Reshaping a nanobody against an HPt domain protein

The target is an HPt domain-containing protein from Prolixibacteraceae, and the sequence used here may be a single domain of it. The site is a mostly helical surface where hydrophobic side chains lie beside a row of acidic ones.

Target sequence: MDNTFQHIDPSQIETLAGGDKEFIKEMAEIFLEQIEEFVTNMGSFLQEKNWEKLAREAHTAKSSAMTFGMDDTGNLLKKIQLECEANNLDDVPGMVEDAISQLQAASPEVQELL

Starting nanobody: QLQLVESGGGLVQAGGSLRLSCTASGFVIGMGWFRQGPGKEREFVASIYRSGGKTYYADSVKGRFTISRDNAKNTLYLQMNSLKSEDTAVYYCAALVDFATYPSFPGGVADYWGKGTRVTVSS

The two are predicted to dock like this:
């Protein structure tokens, strides 16, 4: 039993579940799949310099990350979204790399919820 | 920005069957069907998580309708058997992209809605 998480905080998803462990398991399965898609898509949109799609992807990723208690990652994703929308692009590549790293680091912890 | 496209509606005789489809243009965490009959409010029909786990049905359709999904095609299905005149409605596909919206889904709150497909059941 892992009593400590470094990247996620499952308290919000546990509250939504109301004690339903199968709900938590199903949501974790979905989030693991989402993480793979967020990582792939944000990487591709950054390489293509498709700032509109990158902003939309970051916005969606922020919502999911914050539900699993990844508040620092969620704030980073919000900043990626806003900087893309404002065309302030100097720091965006580094921020995307950091967000991808944080999402990937969370995956083993999300797997513990299965 | 997410688009939901329904298909499969039509005219069918009572006792017959139809299969509805809904294709989503992006990743969703859950999908479902709602319907709105003439002069009525929109009501929940069925829902399913992306994981394919738990399914939910309104009492009025339980045993007659089956919800399923194909994640590879990003497509939701509703197999409707033993159709009754009361099943006549516009059927709407609905989707969730936000985990926090999920508890409100059966009550008619969704992140995205399709334009609907008409099902008419004649006697």
């Amino acid at each position: 039993m892992d009593n400590t998480f470094q990247h996620i905080d499952p308290s919000q998803i546990e509250t939504l579940a109301g004690g339903d462990k199968e709900f938590i398991k199903e949501m974790a399965e979905i989030f693991l799949e989402q993480i793979e898609e967020f990582v792939t898509n944000m990487g591709s949109f950054l390489q293509e310099k498709n700032w509109e799609k990158l902003a939309r992807e970051a916005h969606t990723a922020k919502s999911s990350a914050m539900t699993f208690g990844m508040d620092d990652t969620g704030n980073l994703l919000k900043k990626i979204q806003l900087e893309c929308e404002a065309n302030n692009l100097d720091d965006v590549p580094g921020m995307v790399e950091d967000a991808i790293s944080q999402l990937q680091a969370a995956s083993p912890e999300v797997q513990e919820l299965l | 920005q997410l688009q939901l496209v329904e298909s499969g509606g039509g005219l069918v005789q009572a006792g017959g069957s139809l299969r509805l489809s809904c294709t989503a243009s992006g990743f969703v965490i859950g999908m479902g069907w709602f319907r709105q009959g003439p002069g009525k409010e929109r009501e929940f029909v069925a829902s399913i998580y992306r994981s394919g786990g738990k399914t939910y049905y309104a009492d009025s359709v339980k045993g007659r309708f089956t919800i399923s999904r194909d994640n590879a095609k990003n497509t939701l299905y509703l197999q409707m058997n033993s159709l009754k005149s009361e099943d006549t409605a516009v059927y709407y596909c609905a989707a969730l992209v936000d985990f926090a919206t999920y508890p409100s889904f059966p009550g008619g709150v969704a992140d995205y809605w399709g334009k609907g497909t008409r099902v008419t059941v004649s006697s």

Numbering runs sequentially along each chain, with no antibody scheme. All structures and outcomes are computed predictions, not lab measurements. Each candidate mutates the current lead, the best binder so far. At the start, the binder's Phe27 lies along the target helix from Ile30 to Glu37, and its Phe99 sits among target residues including Met27, Phe31 and Phe68.

For the Y49E+R50N+S51L candidate, predicted binding deteriorates. No reliable pose emerges, but the mutations remove the Tyr49 ring that meets target Phe23 and the Arg50 charge that pairs with target Glu33. Adding a glutamate near an acidic surface may also hurt.

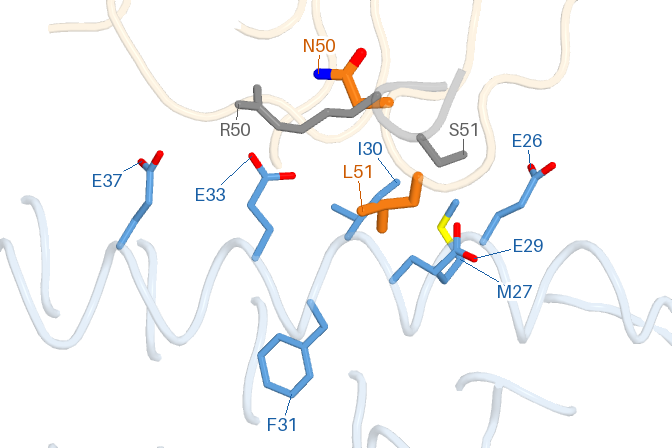
S51L and R50N overlaid on the earlier pose, with old side chains gray, new ones orange, and target residues including Glu26, Ile30 and Glu33 blue. In every panel, a dashed line is a polar contact in that particular model; the description keeps to bonds found in a majority of the models.

Provided V97S is present, the binder's hold is expected to loosen. Its Val97 only grazes target Gln34, and the variant cannot be placed confidently, so contacts explain little. The valine may support its own loop.

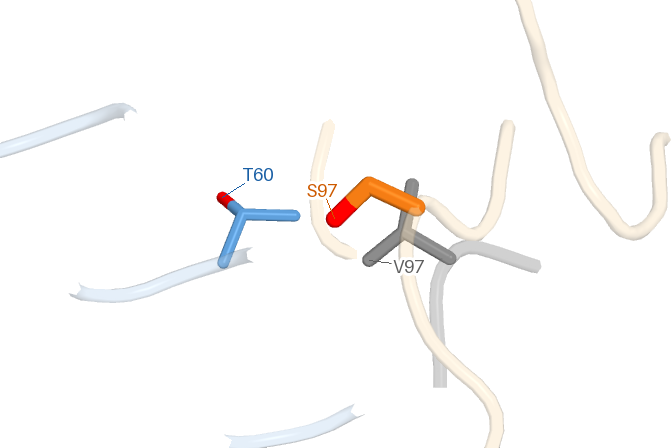
V97S with target Thr60.

Binding-wise, the F27H+G53H+K54Y candidate is predicted to be impaired. In the lead, Phe27 rests on the target helix and Lys54 makes a backbone hydrogen bond to target Glu26. The new pose is uncertain, and no single mutation can be blamed.

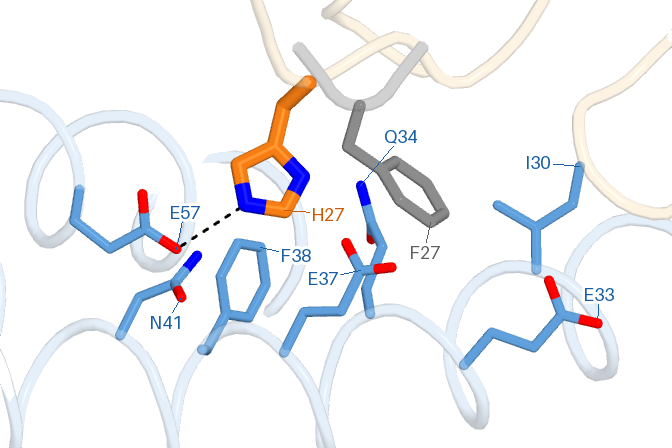
F27H with target Ile30, Glu33, Gln34 and Glu37.

Once F27R+Y49R+P103M is introduced, the modelled interaction weakens. The replaced residues cover the target's Ile30 to Glu37 stretch, Phe23 and Leu16, respectively. Trading two aromatic rings for arginines plausibly costs packing, though there is no dependable pose to check.

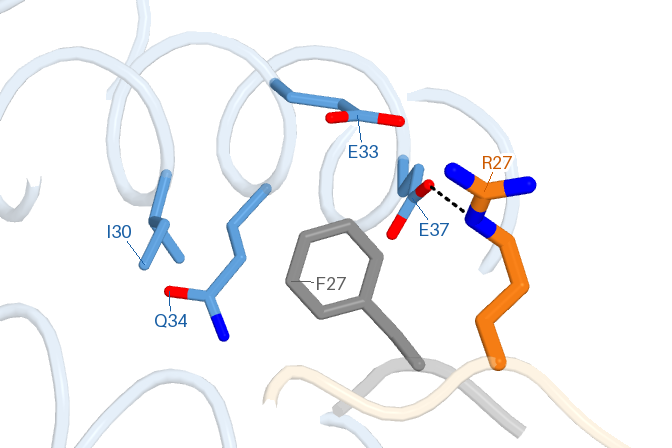
F27R with target Ile30, Glu33, Gln34 and Glu37.

One would expect Y49T+S51H+F99L, compared with the still unchanged lead, to bind far more tightly. Where the binder's Ser51 hardly reaches the target, His51 hydrogen bonds to target Glu26 and Glu33. Leu99 fills the same hydrophobic patch as the phenylalanine and adds target Gln34, while Thr49 gives up the tyrosine's contact with target Phe23. The new hydrogen bonds are an attractive explanation, but the mutations arrive together, and all three carry forward.

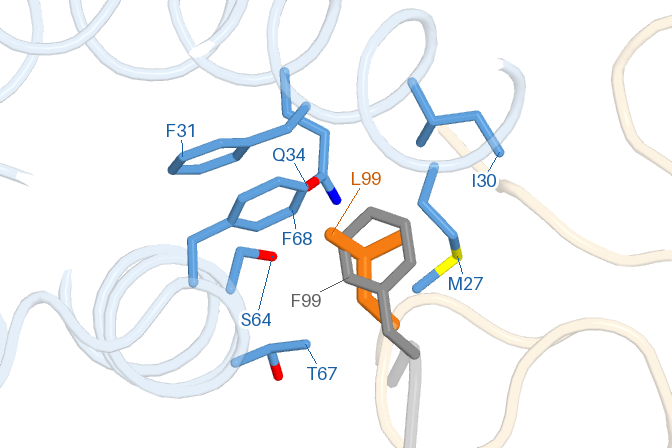
F99L with target Met27, Ile30, Phe31 and Phe68.

For K54R+Y102I+P103L, predicted binding improves. Binder Arg54 keeps the lysine's salt bridge to target Asp20, and also reaches the target's Ala17 backbone and Phe23. Ile102 trades the tyrosine's contacts with target Glu26 and Ile30 for Phe23, and Leu103 settles on that same ring, which proline only brushed. Surrounding it with greasy side chains probably helps. This becomes the current lead.

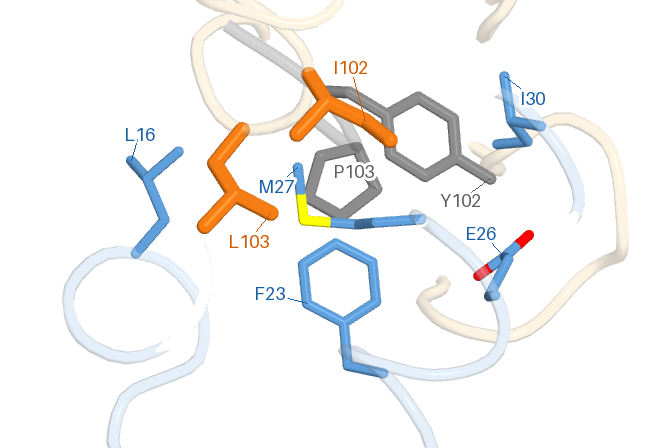
Y102I and P103L with target Leu16, Phe23 and Met27.

With T49Q+R54Y+D98L present, the binder's hold is expected to loosen sharply. Tyr54 reduces the salt bridge with target Asp20 to a hydrogen bond, and target Glu26 loses its hydrogen bonds from the binder's Thr49 and the backbone of residues 51 to 53. Leu98 gains contact with target Thr60, and new backbone bonds reach target Ser63, but these apparently cannot compensate.

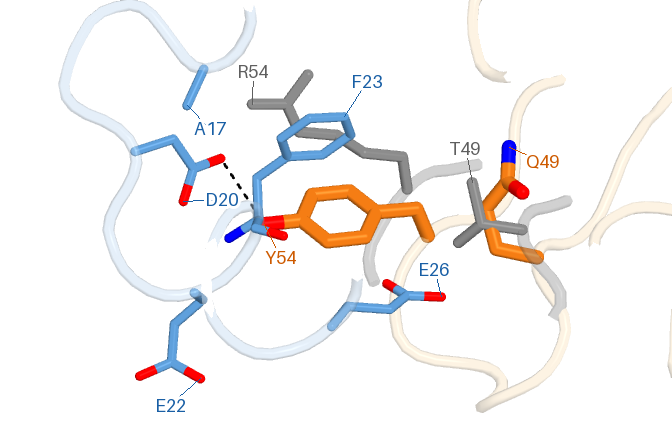
R54Y and T49Q with target Asp20, Phe23 and Glu26.

In binding terms, F27L+H51K+L103F is predicted to be severely impaired. It alters the binder's ring on the helix, its histidine bonded to target Glu33 and its leucine on target Phe23. Without a trustworthy pose, the cause stays open.

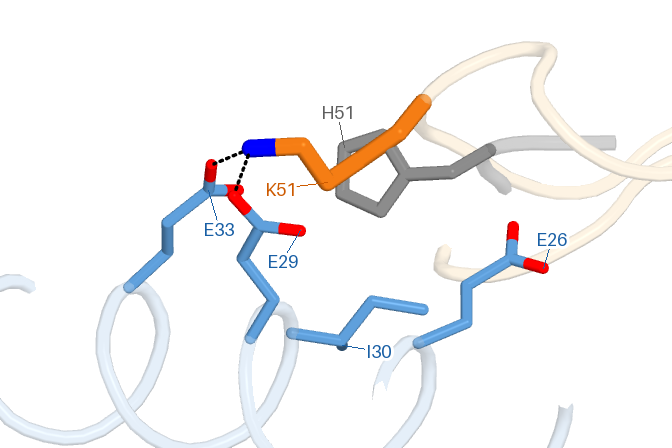
H51K with target Glu26, Glu29, Ile30 and Glu33.

Once T49K+R54Y+L99S is introduced, the computed interaction weakens greatly. No convincing pose remains. A small polar serine seems a poor substitute for Leu99 against target Phe31 and Phe68, but the binder also loses the threonine and arginine that engage target Glu26 and Asp20.

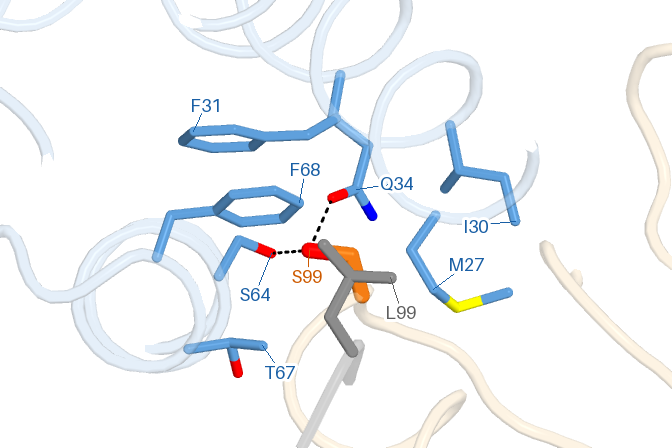
L99S with target Ile30, Phe31 and Phe68.

One would expect I102F to bind far more weakly than the current lead. The binder's isoleucine touches both Phe23 and Met27 of the target, whereas phenylalanine keeps only Met27. Although contacts appear elsewhere, a rigid ring seems to fit here less well than a compact branched chain.

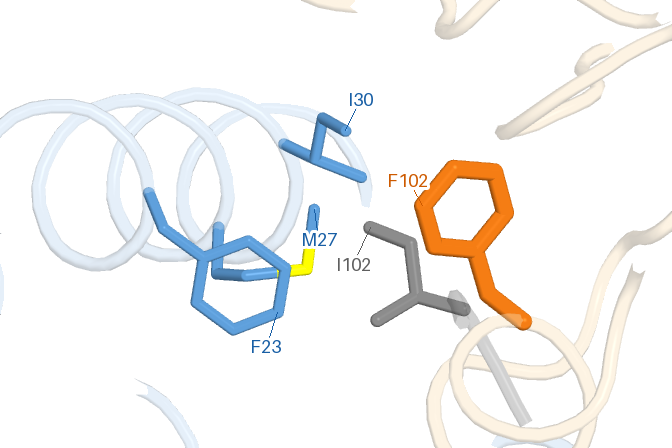
I102F with target Phe23, Met27 and Ile30.

For the G53V candidate, modelled binding improves. Binder Val53 preserves glycine's backbone hydrogen bond to target Glu26 and adds packing against target Glu22, Phe23 and Glu26. It appears to fill empty space without disturbing the loop, and it joins the lead.

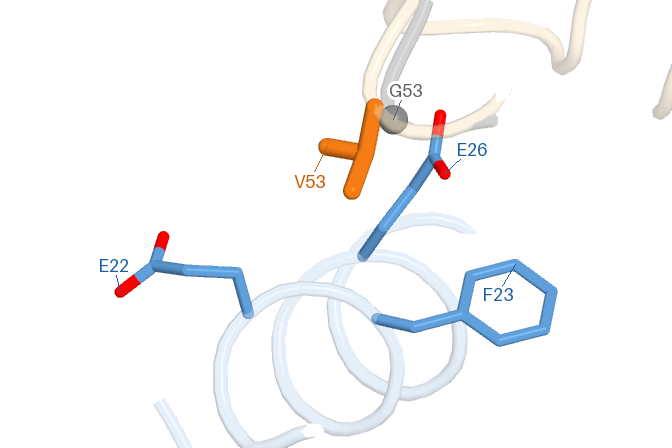
G53V with target Glu22, Phe23 and Glu26.

Provided F27V is present, the predicted hold loosens greatly. The binder's Phe27 spans target Ile30, Glu33, Gln34 and Glu37, while valine reaches only Glu37. Hydrophobicity alone seems insufficient without the breadth of the ring.

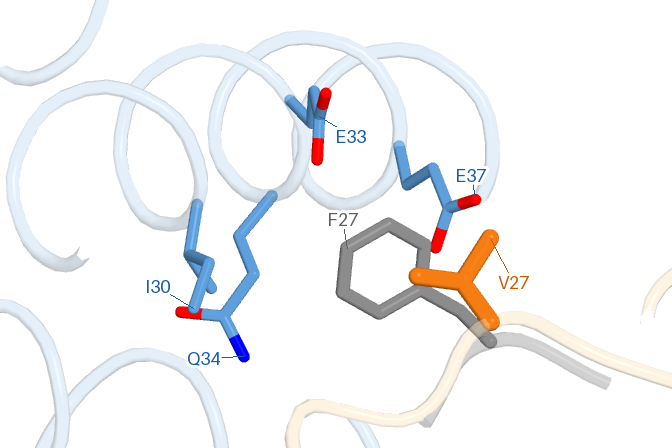
F27V with target Ile30, Glu33, Gln34 and Glu37.

Binding-wise, I29V+T101L+F105L is predicted to be improved. Binder Val29 rests on target Ile30 just as isoleucine does, and positions 101 and 105 make no lasting target contact before or after. The contacts do not explain the gain, but all three mutations enter the lead.

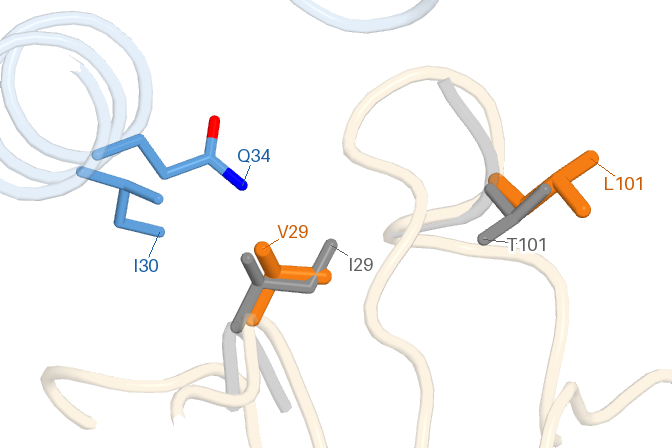
I29V and T101L with target Ile30 and Gln34.

Once V29Q is introduced, the modelled interaction weakens sharply. Glutamine scarcely meets target Ile30, where valine sat, and the binder's Phe27 loses that contact too. A polar side chain probably disrupts this small hydrophobic cluster.

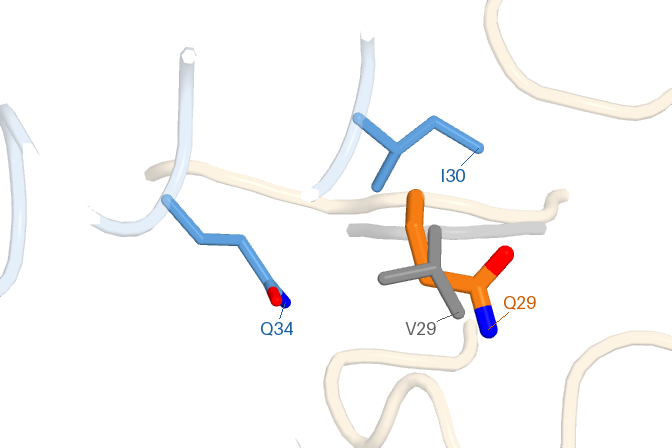
V29Q with target Ile30 and Gln34.

One would expect V53K+R54V+A100Q to bind more weakly than the current lead. Lys53 gains a salt bridge to target Glu29 but leaves target Phe23, and Val54 cannot pair with target Asp20. Binder position 100 stays peripheral. The new charge pair apparently does not repay the losses.

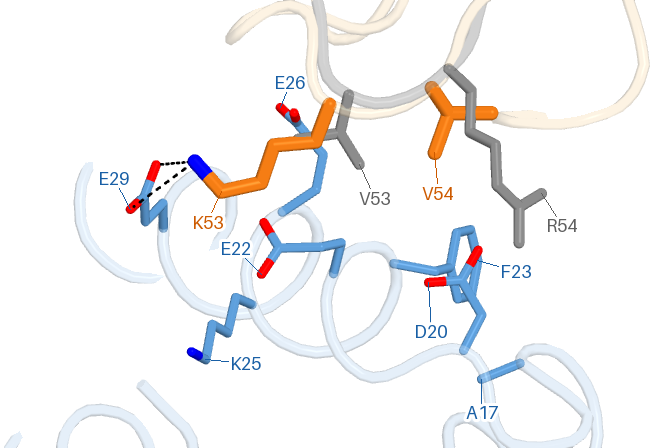
V53K and R54V with target Asp20, Phe23 and Glu29.

For F27R+R54K+L103H, predicted binding deteriorates. Arg27 forms salt bridges with target Glu37 and Glu57 but abandons Ile30, Glu33 and Gln34. Lys54 retains the pairing with target Asp20, and His103 adds a hydrogen bond to the target's Leu16 backbone. Again, new polar contacts may not offset lost packing.

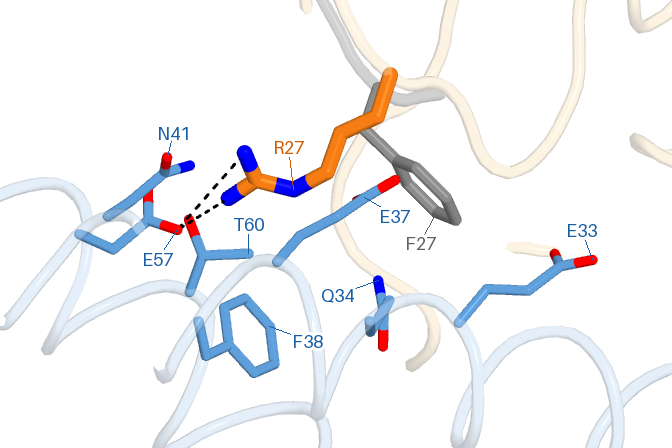
F27R with target Glu37, Phe38 and Glu57.

With A100S present, the binder's hold is expected to stay about the same. Both side chains merely skim target Ser63 and Thr67, with serine also brushing Leu16. The lead keeps its alanine.

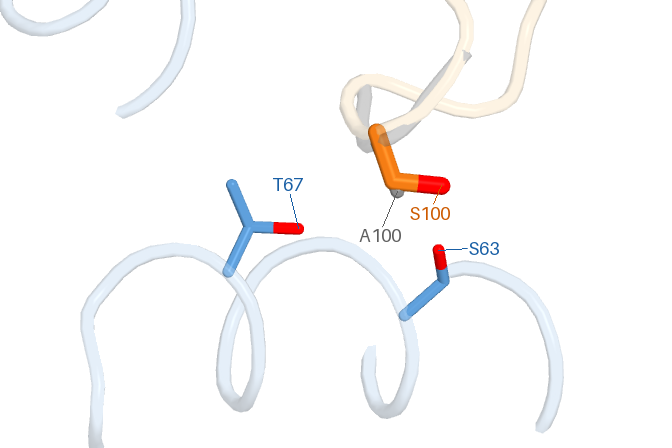
A100S with target Ser63 and Thr67.

In binding terms, L103Y is predicted to be impaired. Tyrosine keeps leucine's contacts with target Leu16 and Phe23 and adds a hydrogen bond to the Leu16 backbone, so the contacts do not account for the decline. Its bulk or polarity may carry a cost.

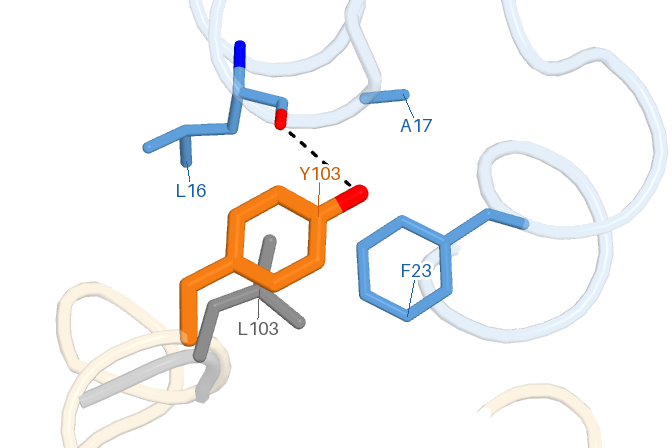
L103Y with target Leu16, Ala17 and Phe23.

Once H51N+V53M+D98L is introduced, the computed interaction weakens greatly. The new pose is unresolved. The binder gives up the histidine bonded to target Glu33, the valine against target Phe23 and the aspartate bonded to target Ser63, and any of these could matter.

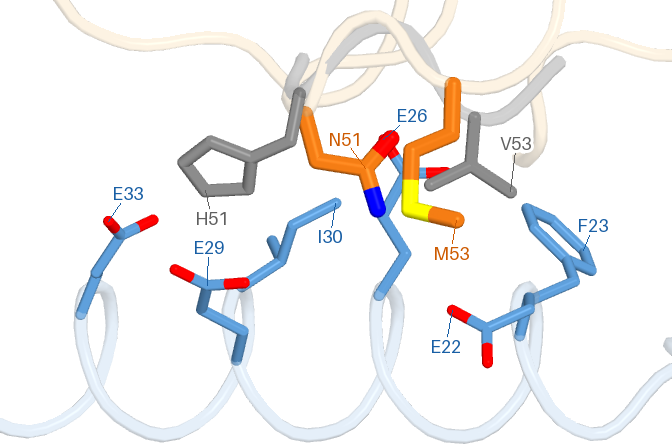
H51N and V53M overlaid on the earlier pose, with target Phe23, Glu26 and Glu33.

The best design overall is therefore I29V+Y49T+S51H+G53V+K54R+F99L+T101L+Y102I+P103L+F105L. It is predicted to bind far better than the start, with a confidently modelled interface.

Final sequence: QLQLVESGGGLVQAGGSLRLSCTASGFVVGMGWFRQGPGKEREFVASITRHGVRTYYADSVKGRFTISRDNAKNTLYLQMNSLKSEDTAVYYCAALVDLALILSLPGGVADYWGKGTRVTVSS

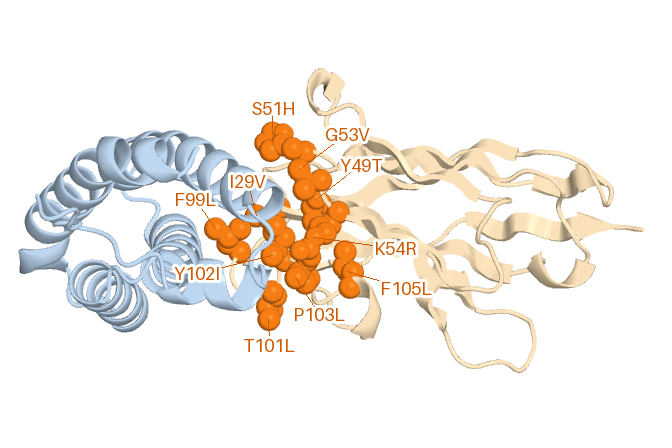
The final complex, with the target pale blue, the binder pale orange and the mutated side chains as orange spheres.

The predictions favor a binder that covers the target's hydrophobic residues with well-sized side chains. Around target Ile30, that means a broad ring at binder position 27 and a small hydrophobic residue at 29. Around target Phe23, it means the branched aliphatic chains of binder Val53, Ile102 and Leu103. Binder Leu99 occupies the patch by target Met27 and Phe68, though its contribution is never isolated.

They also favor partners for the target's acids, on evidence from combined mutations. Binder Thr49 and the backbone of residues 51 to 53 hydrogen bond to target Glu26, binder Arg50 and His51 engage target Glu33, and a positive charge at binder position 54 meets target Asp20.

The changes to avoid in the binder are shrinking Phe27, making 29 or 97 polar, and placing aromatic rings at 102 or 103. In these models, an extra hydrogen bond or salt bridge is no guarantee of improvement, especially when it displaces existing packing.